Q: The target is a carboxylesterase from Pseudomonadota: MLEKITLEPQALATASIIWLHGLGADGHDFVPIAEELGLLQVRYIFPHAPVRPISLNNGYPMRGWYDIFGLGLDSQQDEAGIRAMQSEIETLVQDEIARGIPAERILLAGFSQGGAMALQTALRYPHKLAGVLALSTYLPLKPTLATEKHAANQATPIFMAHGTDDSVILPATAAISRDVLRDNGYALEWHTYDMPHSVCAEEIDDIRQFLQRVLS

The starting binder is a nanobody: EVQLVESGGGLVQPGGSLRLSCAASGFSFRISYLSWVRQAPGKGLEWVAVIGPSDAGIDYVDSVKGRFTISRDNAKKSLYLQMNSLRAEDTAVYYCARTSWGAMRRSVEGIDVRGQGTLVTVSS

Folding the sequences together gives this model.
């Protein structure tokens, strides 16, 4: 069970957002973004990724959802780590359902590595979710999507955003992920901003509008 | 236009203290990762400290842990570095910087913009 921060709304929660941070961060990272969004009746779940050695950083321990061997298009992915973490995130979704939030009112959000986990998990989940926020990220395990995707989330809205100057996850990598998702028939919003591997004010405004629509 | 303007540098004796300030404008300060980096005479840039949008996003290079404190004031769009127990090896030009989200936030390679710097000299 992942440790987590829970941000309760002042009014009774009618929706939940599970928000996955990037490599080397923790569950506090997006708390200020949630406050900036100003949504009423939304519970936020900010899990902490486990501390693990990260191969790309010579085994330096940091919070990561899965291991990273490289950032290139041809780089090996930690499939076992990604699938193990998918099960942990599914447990968080099930916990919110047990607390009375129906699956169609639960949204998965993530930044960078966390966005990859949000896509991996949501698109294979056997109950319709409210949507996906995939921020400054990529689609993991791309060759497996067509056979593993679940019909329950075929119409689930996806918000993808990326910085045009992102040198950590190149815009070309994100565009390939976008195109694979489009080829698989997903309802995709694609947004770019003049920023590096980051979050900006215009992005937050666009996220708010998306969330207001899908959690209405 | 993004601007970062450092102040508060000066001459201080070993064991002394200084507080550096950085005034920021032209970007979404509240949601940014911000750092202090320094350049000692004749050396390259060294990452010193980082602060994210939340208090838990704070980290330091080992050589300053326990002596330096990074902080921010979002209302004033200001970044600070409180430097205590200063040593001669802390002598450097200190730069305020905006840095990327993610693991590179603890390195100079994550910096996308920095100020002109403020000189700190630790000498008896």
């Amino acid at each position: 069970m992942l440790e987590k921060i829970t941000l309760e709304p002042q009014a009774l929660a009618t929706a939940s957002i599970i928000w996955l941070h990037g490599l080397g961060a923790d569950g506090h990272d997006f708390v200020p973004i949630a406050e900036e969004l100003g949504l009423l009746q939304v519970r936020y779940i900010f899990p902490h990724a486990p501390v693990r050695p990260i191969s790309l950083n010579n085994g330096y321990p940091m919070r990561g959802w899965y291991d990273i061997f490289g950032l290139g298009l041809d780089s090996q992915q930690d499939e076992a780590g990604i699938r193990a973490m998918q099960s942990e995130i599914e447990t968080l979704v099930q916990d919110e359902i047990a607390r009375g939030i129906p699956a169609e009112r639960i949204l998965l959000a993530g930044f960078s590595q966390g966005g990859a986990m949000a896509l991996q998990t949501a698109l294979r989940y056997p109950h319709k979710l409210a949507g996906v926020l995939a921020l400054s990220t990529y689609l993991p395990l791309k060759p497996t999507l067509a056979t593993e995707k679940h019909a329950a989330n075929q119409a689930t809205p996806i918000f993808m955003a990326h910085g045009t100057d992102d040198s950590v996850i190149l815009p070309a990598t994100a565009a390939i992920s976008r195109d694979v998702l489009r080829d698989n028939g997903y309802a995709l919003e694609w947004h770019t901003y003049d920023m590096p591997h980051s979050v900006c004010a215009e992005e937050i405004d666009d996220i708010r509008q998306f969330l207001q629509r899908v959690l209405s | 236009e993004v601007q970062l303007v450092e102040s508060g540098g000066g001459l201080v004796q070993p064991g002394g203290s200084l507080r550096l300030s950085c005034a920021a404008s032209g970007f979404s300060f509240r949601i940014s990762y911000l750092s202090w980096v320094r350049q000692a005479p004749g050396k390259g840039l060294e990452w010193v400290a980082v602060i994210g949008p939340s208090d838990a996003g704070i980290d330091y290079v080992d050589s300053v842990k326990g002596r330096f404190t990074i902080s921010r004031d979002n209302a004033k769009k200001s970044l600070y570095l409180q430097m205590n127990s200063l040593r001669a090896e802390d002598t450097a030009v200190y730069y305020c910087a905006r840095t990327s989200w993610g693991a590179m936030r603890r390195s100079v390679e994550g910096i996308d913009v920095r100020g002109q710097g403020t000189l700190v000299t630790v000498s008896s």

Where do they meet?

A: The site includes the target's helical residues His28, Asp29, Pro32, Ile33, Glu36, Ala201 and Ile204, its strand residue Phe111, and its loops Leu23–Asp26 and Pro196–Cys200. Numbering is sequential along each chain, not by an antibody scheme. All structures and outcomes here are predicted, not measured.

Q: What do Ala56→Gln and Gly57→Arg do in the binder's CDR2?

A: Ala56 rests against target His28, while Gly57 has no stable contact. The modelled interface improves, making this the running best. Gln56 stays on His28. Arg57 forms salt bridges with target Asp26 and Asp29, hydrogen-bonds to the Gly24 backbone, and lies against Ala25 and His28. Matching this acidic patch probably helps, though the step does not separate the replacements.

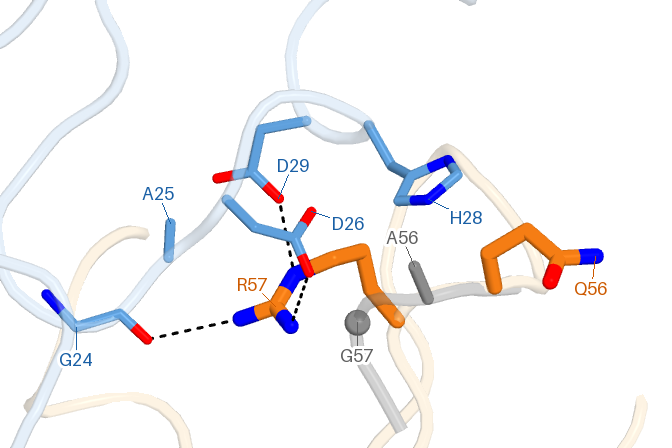
Binder Gly57→Arg and Ala56→Gln by target Asp26, His28 and Asp29, with old side chains gray, new ones orange and target residues blue. Dashes in these pictures mark polar contacts in a single prediction; the discussion ignores those that don't recur across predictions.

Q: What about Ile31→Lys in CDR1?

A: Ile31 sits among target Ile33, Cys200, Ala201 and Ile204. The variant is far less likely to bind, by the model. No reliable pose emerges, perhaps because this largely nonpolar patch accommodates a charge poorly.

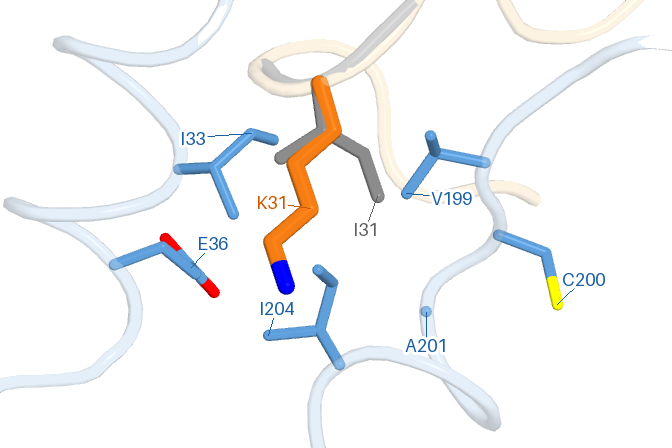
Binder Ile31→Lys, overlaid on the earlier pose, near target Ile33, Cys200 and Ile204.

Q: And Ser54→Gly in CDR2?

A: Ser54 lies against target His28 and Pro32. The modelled interface deteriorates sharply. Glycine only grazes Pro32, and losing the side chain may also loosen the loop.

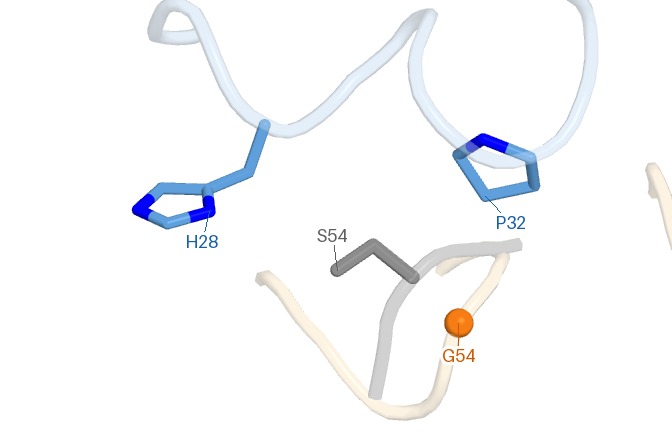
Binder Ser54→Gly beside target His28 and Pro32.

Q: How does Ile31→Trp fare?

A: Ile31 occupies the patch around target Ile33 and Ile204. Tryptophan is predicted to improve binding and joins the running best. It touches target Ile33, Ala201 and Ile204 and reaches Pro32 and Glu36, suggesting that the broad ring covers the patch better. Binder Ser28 gains contact with target Cys200 and Ala201, and binder Arg98 with target Pro196, while binder Arg30 loses its salt bridge to Glu36.

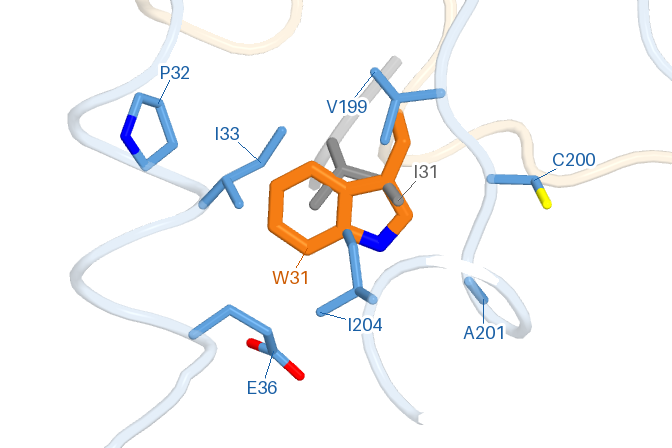
Binder Ile31→Trp among target Pro32, Ile33, Glu36 and Ile204.

Q: What happens with Trp101→Gln in CDR3?

A: Trp101 nestles against target Asp29, Phe30, Ile33, Phe111, Ser198 and Val199, hydrogen-bonding to Ser198 and, backbone to backbone, to His197. The replacement is predicted to destabilize the complex severely. The binder has no dependable placement, plausibly because glutamine cannot fill the ring's space.

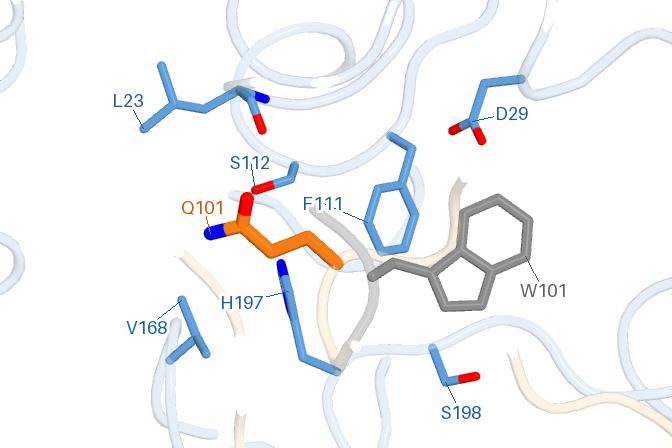
Binder Trp101→Gln near target Phe111, His197 and Ser198.

Q: And Gln56→Ser with Trp101→Arg?

A: Gln56 touches target His28, and Trp101 fills the pocket by target Phe111. Binding is predicted to be greatly impaired, and the pose is uncertain. Burying a charge there is a likely cause, though Ser56 may contribute.

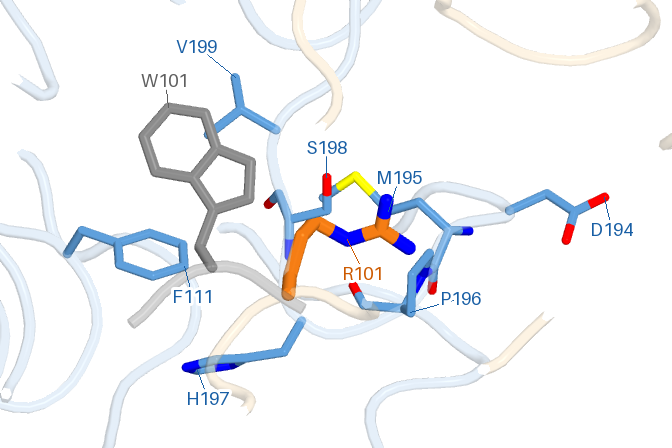
Binder Trp101→Arg, overlaid on the earlier pose, near target Phe111, His197 and Val199.

Q: What about Trp101→Thr?

A: The tryptophan spans the pocket from target Phe30 to Val199. By the model, this variant is much less likely to bind. Again no convincing pose appears, consistent with a need for a large aromatic side chain.

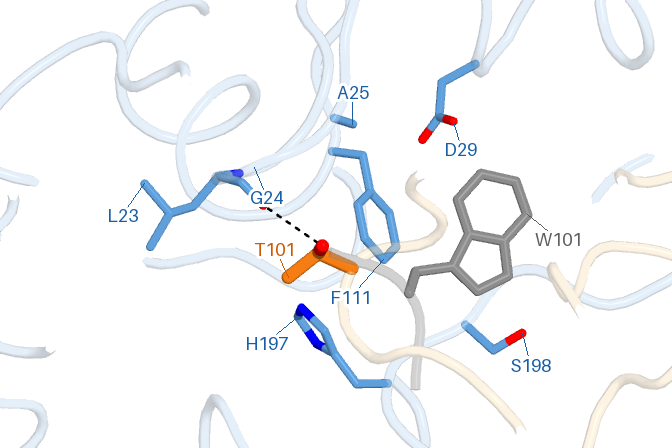
Binder Trp101→Thr near target Asp29, Phe111 and Ser198.

Q: What does Arg30→Gln do in CDR1?

A: In the running best, Arg30 merely brushes target Pro32. The modelled interface deteriorates greatly. Gln30 brushes target Glu36, and binder Arg105 gains a salt bridge to target Asp29. These contacts do not explain the loss.

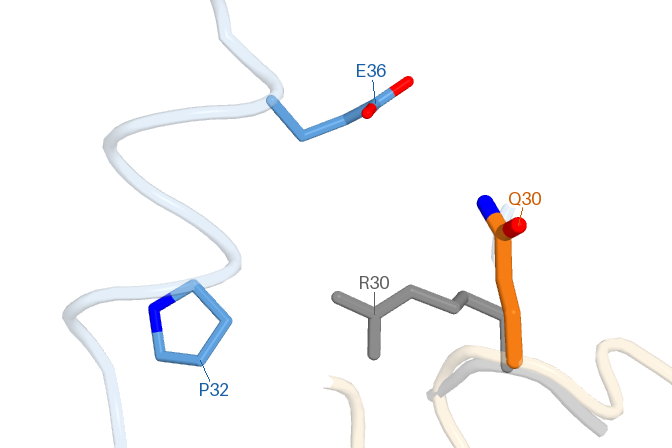
Binder Arg30→Gln beside target Pro32 and Glu36.

Q: And Ser28→Asp in CDR1 with Ala103→Gly in CDR3?

A: Ser28 touches target Cys200 and hydrogen-bonds to the Ala201 backbone. Ala103 rests on target Leu23, their backbones hydrogen-bonded. The pair is predicted to destabilize the complex strongly. Asp28 keeps serine's contacts, but Gly103 lets go of Leu23, and binder Trp101 switches a hydrogen bond from target Ser198 to Asp29. A looser CDR3 could be responsible, though neither replacement is isolated.

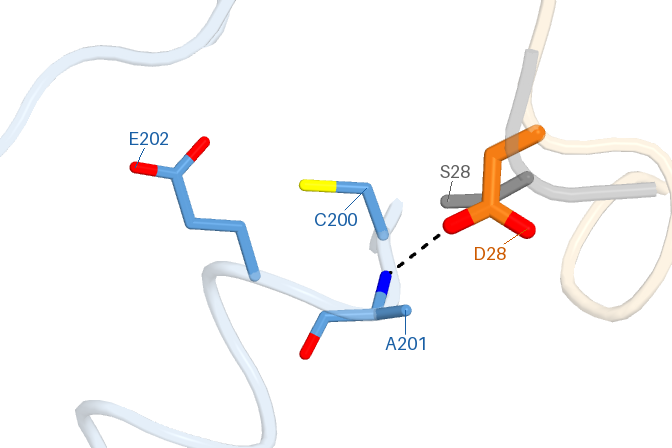
Binder Ser28→Asp near target Cys200, Ala201 and Glu202.

Q: How about Arg105→Ala in CDR3?

A: Arg105 hydrogen-bonds to the backbone of target Gly24. This step is predicted to stabilize the complex and becomes the running best. Ala105 makes no lasting contact, but binder Arg57 gains packing against target Asp26 and His28. Removing a nearby positive charge may let it settle.

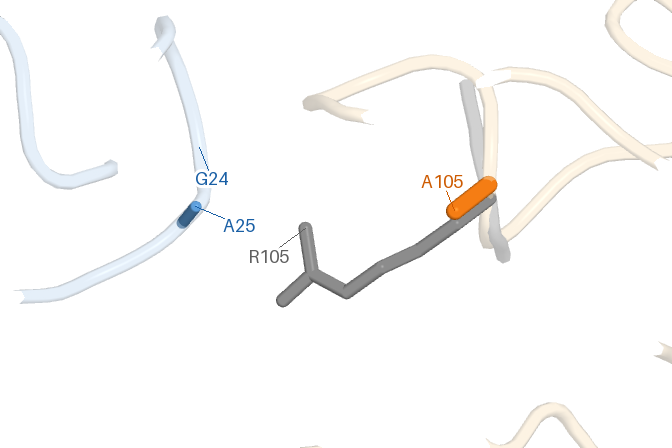
Binder Arg105→Ala beside target Gly24 and Ala25.

Q: What follows from Ser28→Met with Pro53→Trp?

A: Ser28 contacts target Cys200 and Ala201, while Pro53, in CDR2, grazes target Pro32. The model makes binding far less likely and gives no trustworthy pose. Either larger side chain might crowd the interface.

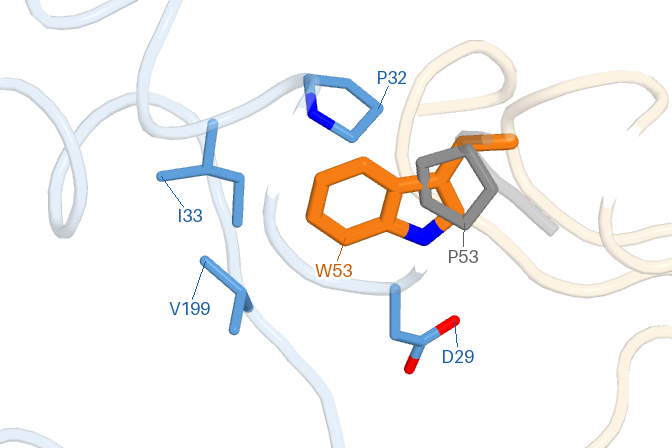
Binder Pro53→Trp near target Asp29, Pro32 and Ile33.

Q: And Pro53→Tyr with Asp112→Trp?

A: Pro53 skims target Pro32, and Asp112, in CDR3, leans on target Pro196. The modelled interface deteriorates badly. Tyr53 meets target Pro32 and Ile33 and hydrogen-bonds to the Asp29 backbone, while Trp112 adds target Asp165 and Met195. However, binder Tyr33 and Ser54 lose their packing, so the added bulk may displace more useful contacts.

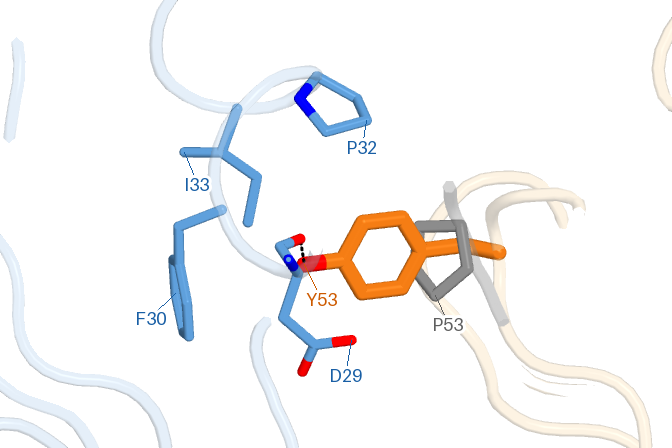
Binder Pro53→Tyr near target Asp29, Pro32 and Ile33.

Q: What about Ser54→Arg with Ser100→Ala?

A: Ser54 meets target His28 and Pro32, and Ser100, in CDR3, lightly touches target Val168 and His197. The pair is predicted to impair binding severely. Ala100 keeps those light contacts, while Arg54 trades His28 for a salt bridge to target Glu35. Binder Tyr33, Gln56 and Arg57 each lose a contact, suggesting that CDR2 shifts.

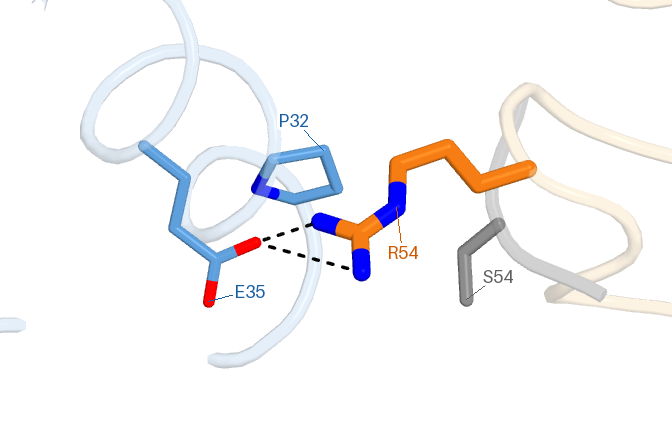
Binder Ser54→Arg near target Pro32 and Glu35, with the old binder overlaid on the new pose.

Q: And Ser54→Phe alone?

A: Serine fits against target His28 and Pro32. A large destabilization of the complex is predicted. Phe54 keeps only Pro32, and binder Trp31 and Tyr33 lose some packing. The ring is probably too big here.

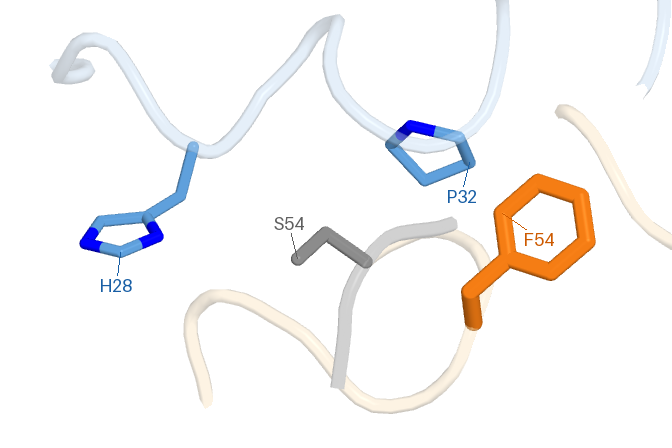
Binder Ser54→Phe beside target His28 and Pro32.

Q: What does Arg57→Leu do?

A: Arg57 pairs with target Asp26 and Asp29 and contacts Gly24, Ala25 and His28. The variant is less likely to bind, by the model. Leu57 finds no steady partner, supporting a role for arginine's charge and reach.

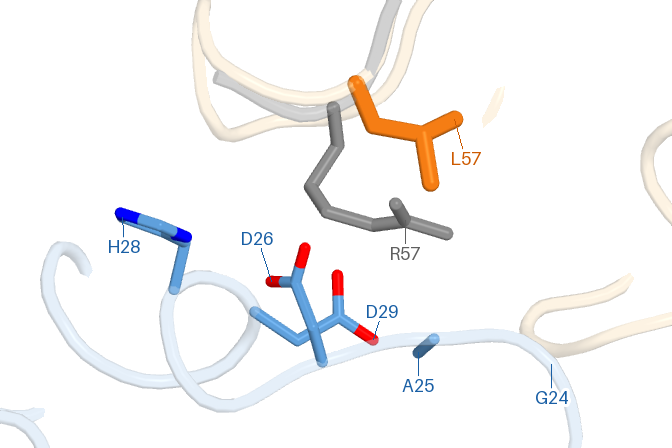
Binder Arg57→Leu near target Gly24, Asp26 and Asp29.

Q: How do Ser54→Thr and Asp112→Ile fare?

A: Ser54 touches target His28 and Pro32, and Asp112 touches target Pro196. The modelled interface deteriorates steeply. Both new residues keep those partners, though binder Trp31 loses target Cys200 and binder Trp101 loses target Ile33. The contacts leave so large a drop mostly unexplained.

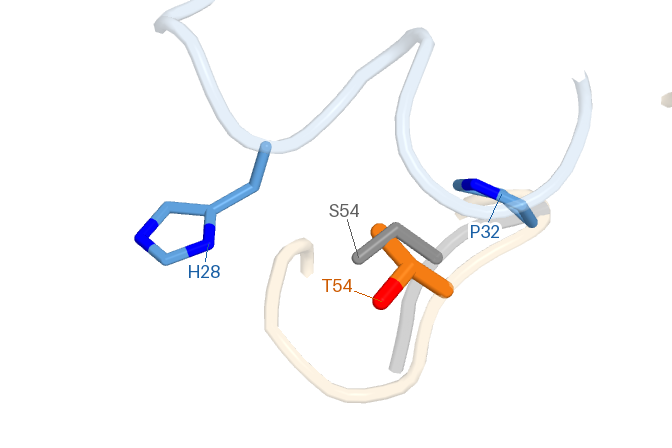
Binder Ser54→Thr beside target His28 and Pro32.

Q: And Trp31→Met?

A: Trp31 covers target Pro32, Ile33, Glu36, Cys200, Ala201 and Ile204. Methionine is predicted to impair binding. It retains only Ile33, Glu36 and Ile204, and binder Ser28 and Arg98 lose their contacts. A slim, flexible chain apparently covers this patch less well than the ring.

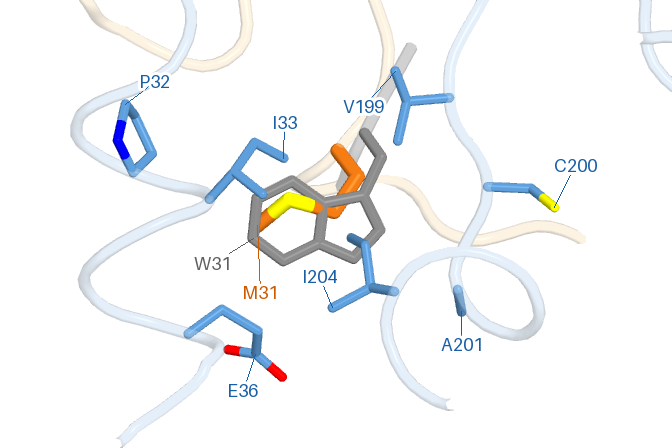
Binder Trp31→Met among target Ile33, Glu36 and Ile204.

Q: Which design ranks highest overall?

A: The one carrying Ile31→Trp, Ala56→Gln, Gly57→Arg and Arg105→Ala, which has a confidently modelled interface and is predicted to bind far better than the start: EVQLVESGGGLVQPGGSLRLSCAASGFSFRWSYLSWVRQAPGKGLEWVAVIGPSDQRIDYVDSVKGRFTISRDNAKKSLYLQMNSLRAEDTAVYYCARTSWGAMARSVEGIDVRGQGTLVTVSS

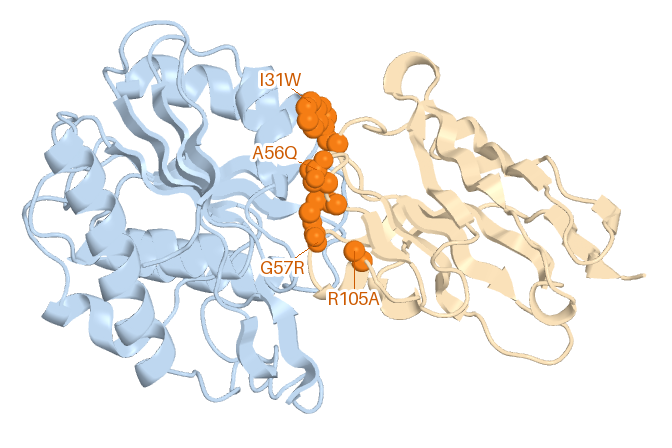
The whole complex, with the target pale blue, the binder pale orange and side chains that differ from the start as orange spheres.

Q: What does this target want from a binder?

A: The predictions favor tryptophan at binder position 101, in the pocket by target Phe30 and Phe111, and at 31, across target Ile33 and Ile204. They favor arginine at 57, facing target Asp26 and Asp29, a small serine at 54, and alanine over arginine at 105. They also support keeping binder Arg30 and, less certainly because they change only in pairs, Ser28, Pro53, Ala103 and Asp112. They argue against lysine at 31, polar or charged substitutes at 101, and glycine or bulk at 54. Extra contacts bring no predicted benefit in the variants where binder Tyr33 loses its packing against target Asp29.